Side chains at the interface of a minibinder and a bacterial protein domain

The starting design was an 82-residue minibinder that laid its third strand alongside a strand of its target, the lysidine-tRNA(Ile) synthetase C-terminal domain-containing protein from Gammaproteobacteria. All structures and binding effects here were predicted, not measured, and may be mistaken.

Target sequence: MWRLADGELHRAAGRVWWLSGIWLQPVDGRLQWLDPQKPLLLPGNGQVSFPGPVPTGSLHIRYRQGGEIMHLAGRGHRDLKRLLNESGLPGFVRGRLPLLYQDDRLLAVANLPALATNPRVAGHCNGCHQPAIKV

Starting design: EEEEDENEEDYSVEIEYNVLDEDEENGEYEFEIIVRARRRGRPEVTLVMLGRSKALAEAYLARLAGYTPSQIYNKLARLLAQ

Predicted complex (target, then binder):
């Protein structure tokens, strides 16, 4: 009998995953990013940085809530859910990926450089980076 | 009634413990425990345990040490077959 307290069992990418601790707590909210030259602390989710050039304007971080649309060069407007399905990431990772917004436009998904409106906008989040599927 | 010694030789388990983030400034600790279980003639099955507490990681490693390789393999194989 496998009884591991305070955890959830998931199946993804041909593996069994056991999630515990903060991984079970949802992340949510909008976090204004007033100084994009510095990492932004994410409650319960480490920190995020975009070390390359980021656009000026009102920048903030959101998490996936559903219905997000992203414009990708050469692919047009795409449903973020479909894009994340193509990535092969476990579902429990997808909800923790920081989404970089300028006003109401989704510019980039941290840790997924292919999911950026400009290929030079690449972000890194250490709170959700390690569960990324390694194929 | 349970003679599994010959069957137990067909099983093996490799456990890898990784500390993925330990940052005093940000108060972060993150671990990954990768359990790779094999049975002779069968594909490897893998369990990944994730958490953010050293005490929890140590508890999980201790619990894993209390199971035989065949117990681990068979549980994971059943979970993957669902």

Binder residues Thr46, Val48 and Leu50 formed a ladder of backbone hydrogen bonds with target Val16, Trp18 and Ser20. Beside this pairing, the binder's first helix placed Tyr60 against target Trp18, while its second gathered Leu76, Leu79 and Leu80 around target Val16. Every replacement below was made in the binder, and each variant was built on, and compared with, the best design so far.

The first variant, p.Leu50Ala, shortened a side chain nestled among target Trp17, Leu19, Trp23 and Phe92. It ranked far lower than the start. No reliable bound arrangement emerged, probably because a lone methyl group could not fill this hydrophobic hollow.

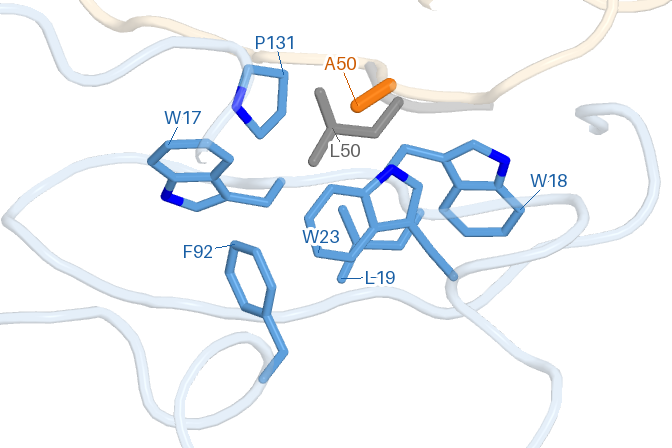
The site of p.Leu50Ala, with the old side chain gray, the new one orange, and target Trp17, Leu19, Trp23 and Phe92 blue. Dashes in these pictures mark polar contacts in a single prediction; the discussion ignores those that don't recur across predictions.

In p.Val48Thr/p.Leu76Ile, the original valine lay against target Trp17 and the leucine against target Val16. The pair ranked lower. Its placement on the target was uncertain, so neither the added hydroxyl nor the altered branching could be singled out.

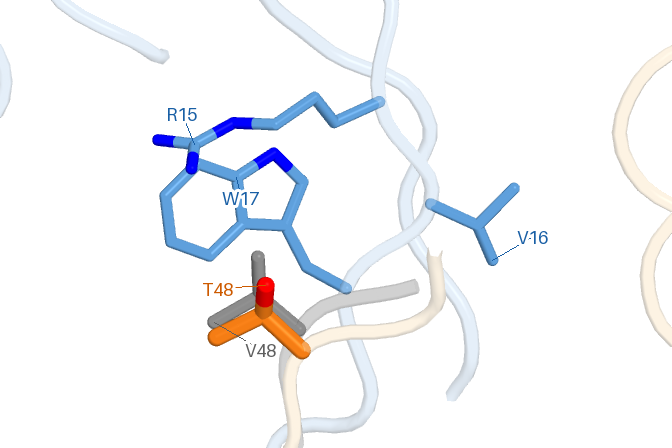
The p.Val48Thr replacement beside target Arg15, Val16 and Trp17.

The replacement p.Arg52Asp reversed the charge of a loop residue that rested on target Ile22. It ranked far higher and became the best design so far. Aspartate touched target Gly21 and Ile22 and hydrogen-bonded to the Ile22 backbone. Elsewhere, binder Tyr60 gained a bond to the backbone of target Asp6, though a few packing contacts disappeared. A short carboxylate is well suited to accepting a hydrogen bond from a backbone amide, and nearby target Arg96 may also have favored a negative charge.

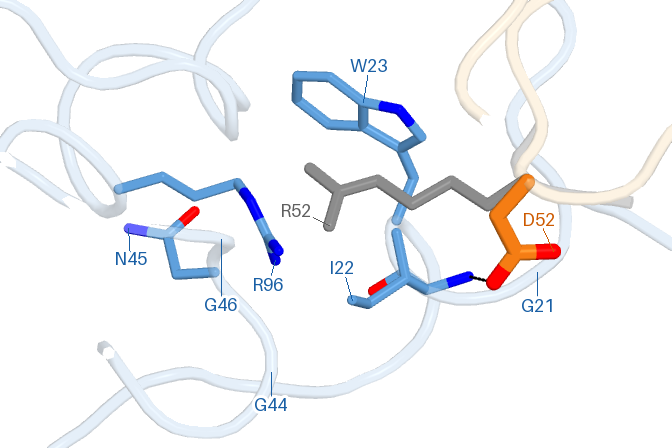
The p.Arg52Asp replacement with target Gly21, Ile22, Trp23 and Arg96.

Next, p.Tyr60Phe/p.Arg63Gln altered the first helix. The tyrosine had hydrogen-bonded to target Asp6 and Trp18 and touched Ser20, and the arginine had formed a salt bridge with Asp6. The ranking stayed about level, and the pair was not kept. Phenylalanine met target Trp2, as did binder Tyr67 and Leu76, while glutamine bonded to the backbone of target Arg3. These gains may have offset the lost polar contacts.

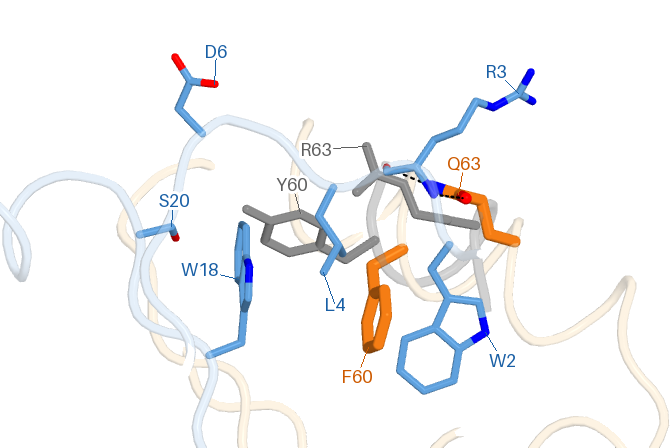
The p.Tyr60Phe/p.Arg63Gln pair among target Trp2, Arg3, Asp6 and Trp18.

With p.Val48His, a polar ring replaced the valine that touched target Trp17 in the middle of the paired strand. This variant ranked higher and was carried forward. Histidine preserved the backbone bonds and the Trp17 contact, and it also leaned on target Arg15 and hydrogen-bonded to it. Its advantage probably lay in serving both an aromatic neighbor and a polar one.

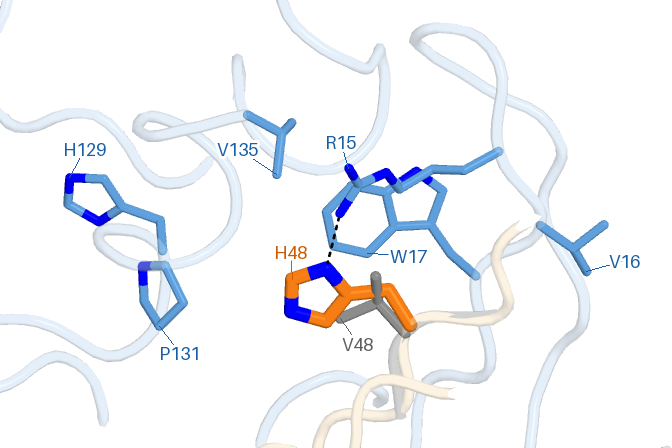
The p.Val48His replacement near target Arg15, Val16, Trp17 and Pro131.

One position earlier, p.Leu47Met exchanged a leucine that contacted target Trp2 and Val16. The result ranked lower. Methionine reached the same two residues, while binder Leu76 lost target Val16 and other contacts formed farther away. These mixed changes offered no clear explanation.

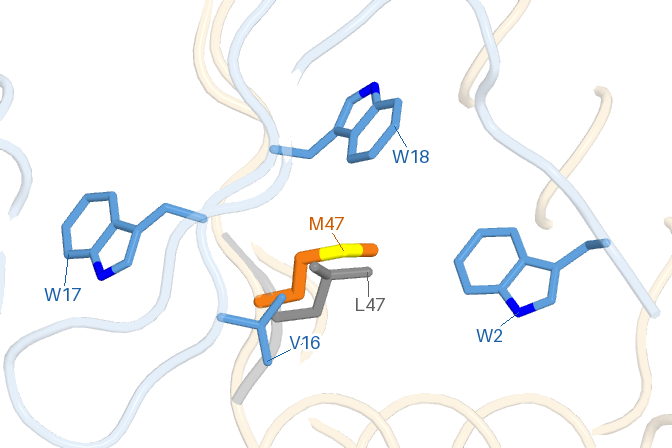
The p.Leu47Met replacement facing target Trp2, Val16 and Trp18.

The variant p.Glu32Leu/p.Asp52Ser removed two acids, one grazing target Pro131 and the other seated against target Gly21 and Ile22. It ranked far lower. Leucine found no lasting partner, and serine kept the bond to the Ile22 backbone but no longer packed against that residue. The hydrogen bond alone may have been insufficient, although either replacement could have contributed to the drop.

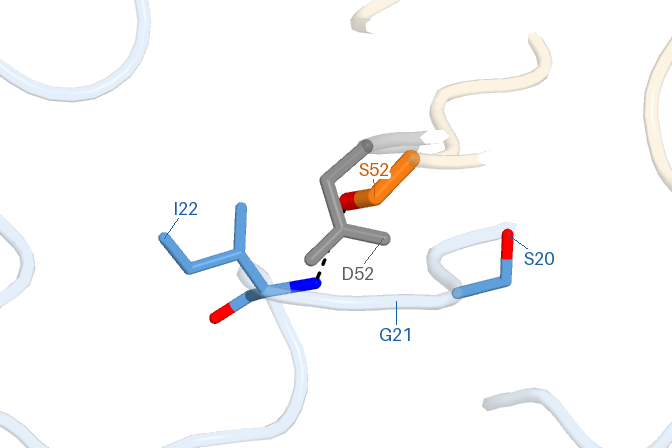
The p.Asp52Ser replacement beside target Ser20, Gly21 and Ile22.

In p.Phe31His/p.Leu47Phe, the old phenylalanine only brushed target Ser20, while the leucine met target Trp2 and Val16. This combination ranked lower. His31 made no persistent contact, and Phe47 added target Trp18 to the leucine's partners. However, binder Tyr60 lost target Ser20, and binder Leu76 again lost target Val16. As with methionine, a different shape at position 47 may have disturbed neighboring packing, though the effect of His31 was not separated out.

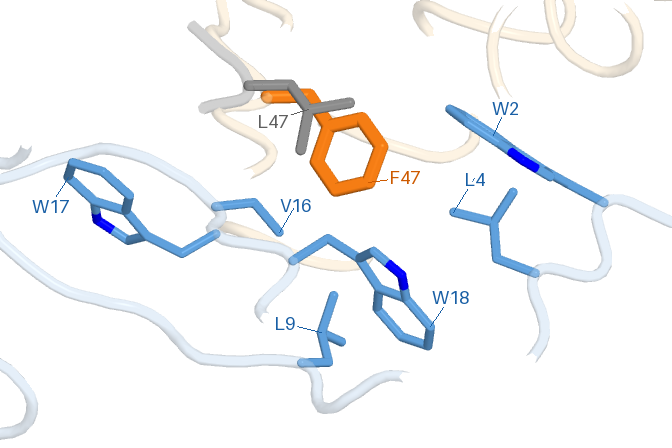
The p.Leu47Phe replacement among target Trp2, Val16 and Trp18.

The replacement p.Leu50Ile put an isomer in place of the leucine, which by then touched target Trp17, Leu19, Trp23 and Pro131. Isoleucine ranked lower. It retained the backbone bonds and the contacts with Leu19 and Trp23, but missed Trp17 and Pro131. Branching closer to the backbone seemed to fill the hollow less well, even with size unchanged.

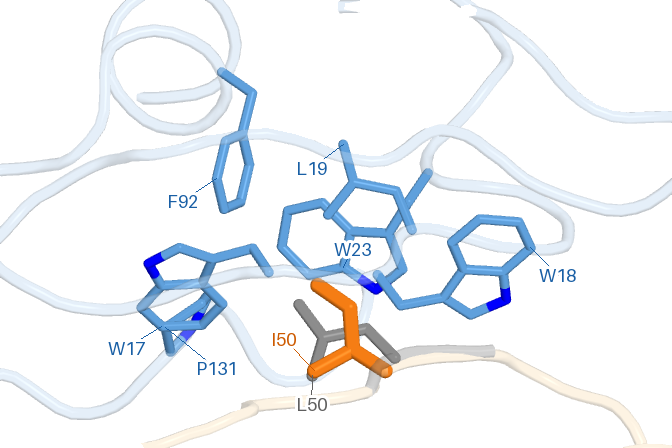
The p.Leu50Ile replacement with target Trp17, Leu19, Trp23 and Pro131.

The pair p.Leu50Val/p.Asp52Leu changed both that leucine in the hollow and the aspartate at target Gly21 and Ile22. Together they ranked lower. Valine kept most of the leucine's partners but fell short of target Pro131. Leu52, whose side chain cannot hydrogen-bond, left Gly21 and Ile22 and merely skimmed target Ser20. Either loss could have mattered.

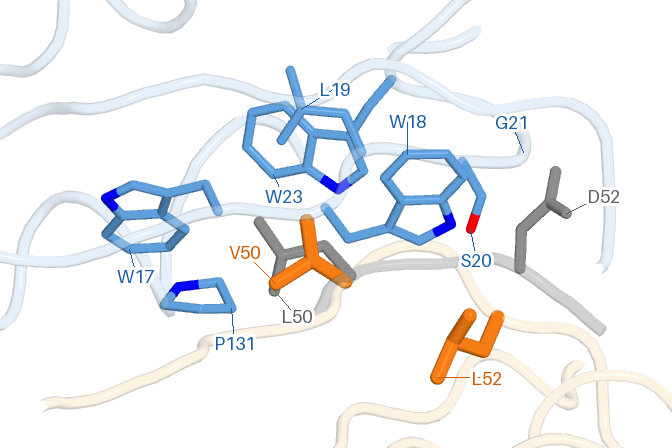
The p.Leu50Val/p.Asp52Leu pair with target Trp17, Leu19, Ser20 and Trp23.

On its own, p.Asp52Val placed a hydrocarbon where aspartate had bonded to the backbone of target Ile22. It ranked below the best design so far. Valine made only glancing contact with target Ser20, and binder Tyr60 lost its bond to target Trp18. A new backbone bond between binder Gly51 and target Ser20 apparently could not compensate for losing hold of the target's Gly21 and Ile22.

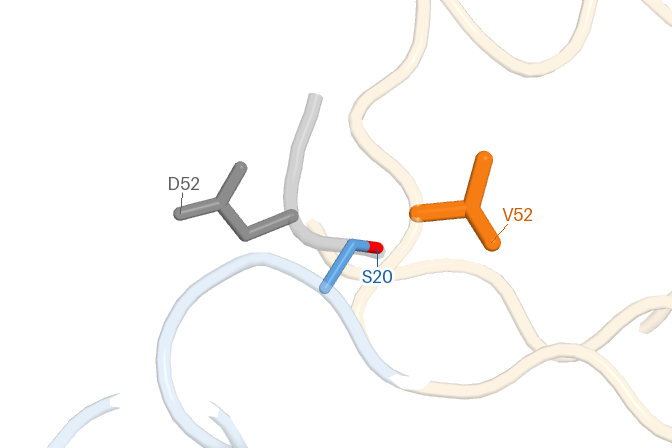
The p.Asp52Val replacement near target Ser20, with the old binder overlaid on the new pose.

With p.Asp52Asn, the residue against target Gly21 and Ile22 kept roughly its shape but became neutral. The amide ranked lower than the acid. Asparagine still touched Ile22 and bonded to its backbone, though the Gly21 contact was gone. This close comparison suggested that the charge itself helped, perhaps because target Ile22 began a short helix, where exposed backbone amides tend to attract an anion.

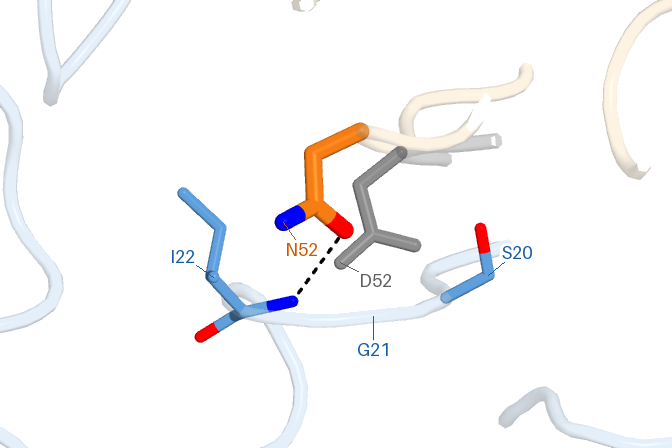
The p.Asp52Asn replacement next to target Ser20, Gly21 and Ile22.

The variant p.Asp52Ser/p.Lys75Phe changed the same aspartate along with a second-helix lysine that touched target Met1. It ranked far lower. Serine held on to target Ile22 and its backbone but lost Gly21, and phenylalanine had no stable target contact. Both serine variants thus fell steeply, consistent with a preference for charge at position 52, but each carried another replacement that may have shared the blame.

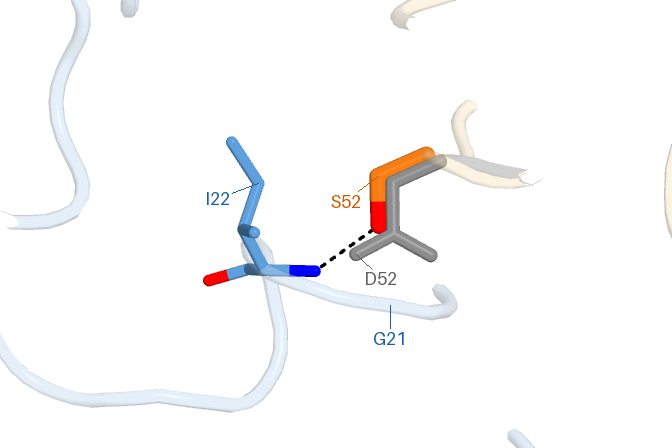
The p.Asp52Ser replacement with target Gly21 and Ile22.

In p.Met49Ile/p.Tyr60Arg, both original residues lay against target Trp18. The methionine also touched target Trp2, and the tyrosine hydrogen-bonded to Trp18 and the backbone of target Asp6. The variant ranked lower. Isoleucine kept only Trp18, while arginine formed a salt bridge with Asp6 and a bond to target Ser20 but none to Trp18. Binder Leu50 also lost one backbone bond to Ser20. The new salt bridge apparently did not outweigh the combined losses.

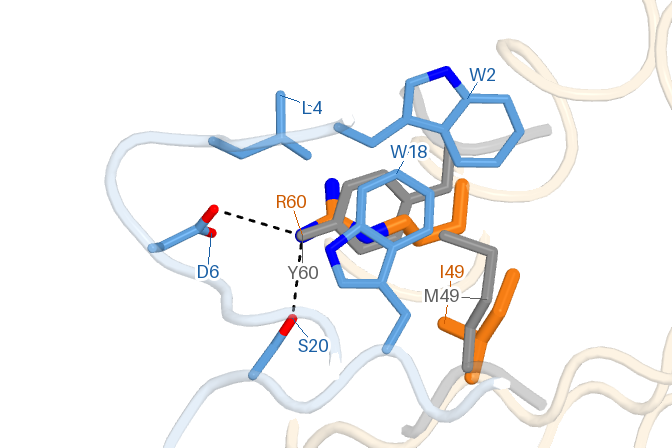
The p.Met49Ile/p.Tyr60Arg pair among target Trp2, Asp6, Trp18 and Ser20.

On the second strand, p.Glu30Ala/p.Ile34Leu replaced a glutamate that touched target Cys128 and an isoleucine with no regular target partner. This variant ranked higher, and both replacements were kept. The binder shifted, bringing Ala30 against target His129 and Leu34 against target Ala132. Binder Asp21 now touched target Cys128 and hydrogen-bonded to His129, and binder Leu20 moved from target Pro131 to Trp23, while some packing on target Trp2 and Ser20 was lost. A closer fit along the target's C-terminal loop probably helped, but the credit could not be divided between the replacements.

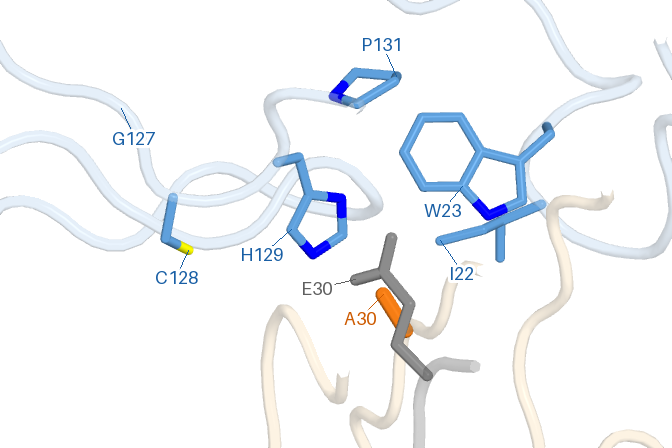
The p.Glu30Ala replacement near target Trp23, Cys128, His129 and Pro131.

The replacement p.His48Val restored the starting residue where histidine now bonded to target Arg15 and touched target Trp17, Pro131 and Ala132. The reversal ranked lower. Valine maintained the strand pairing but reached only Trp17 among those four, supporting the inference that histidine's reach and polarity were useful.

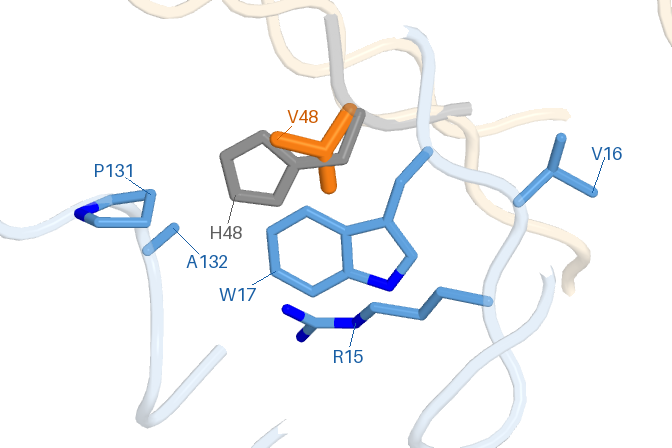
The p.His48Val replacement with target Arg15, Trp17, Pro131 and Ala132.

The best design overall carried p.Glu30Ala/p.Ile34Leu/p.Val48His/p.Arg52Asp. It ranked far higher than the start, and its interface was predicted with confidence.

Final design: EEEEDENEEDYSVEIEYNVLDEDEENGEYAFEILVRARRRGRPEVTLHMLGDSKALAEAYLARLAGYTPSQIYNKLARLLAQ

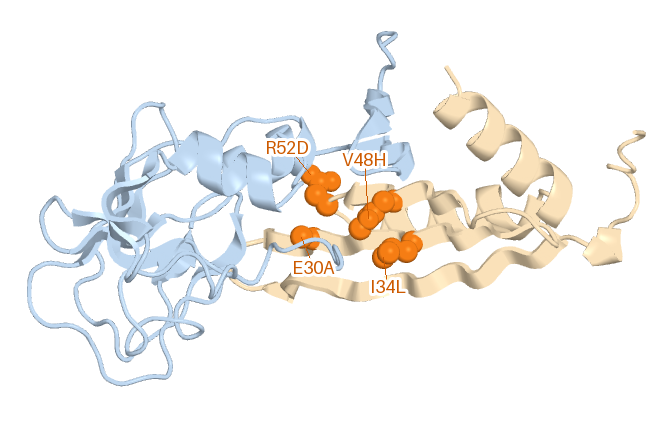
The whole final complex, with the target pale blue, the binder pale orange, and side chains that differ from the start as orange spheres.

Taken together, the predictions favored a binder strand whose positions 46, 48 and 50 paired with the backbone of target Val16, Trp18 and Ser20. They favored leucine at 50 for the hollow lined by target Trp17, Leu19 and Trp23, histidine at 48 to span target Arg15 and Trp17, and aspartate at 52 to meet the backbone of target Ile22. Alanine at 30 and leucine at 34, as a pair, suited the target's C-terminal loop. Binder leucines 47, 76, 79 and 80 covered target Val16, and binder Met49 and Tyr60 covered target Trp18, although phenylalanine at 60 was tolerated alongside glutamine at 63.

For predicted binding, the choices to avoid were a smaller or beta-branched side chain at 50, a neutral or positive one at 52, valine at 48 and methionine at 47. Phenylalanine at 47, isoleucine at 49 and arginine at 60 also appeared in lower-ranking variants, but only in combination, so the case against each was less certain.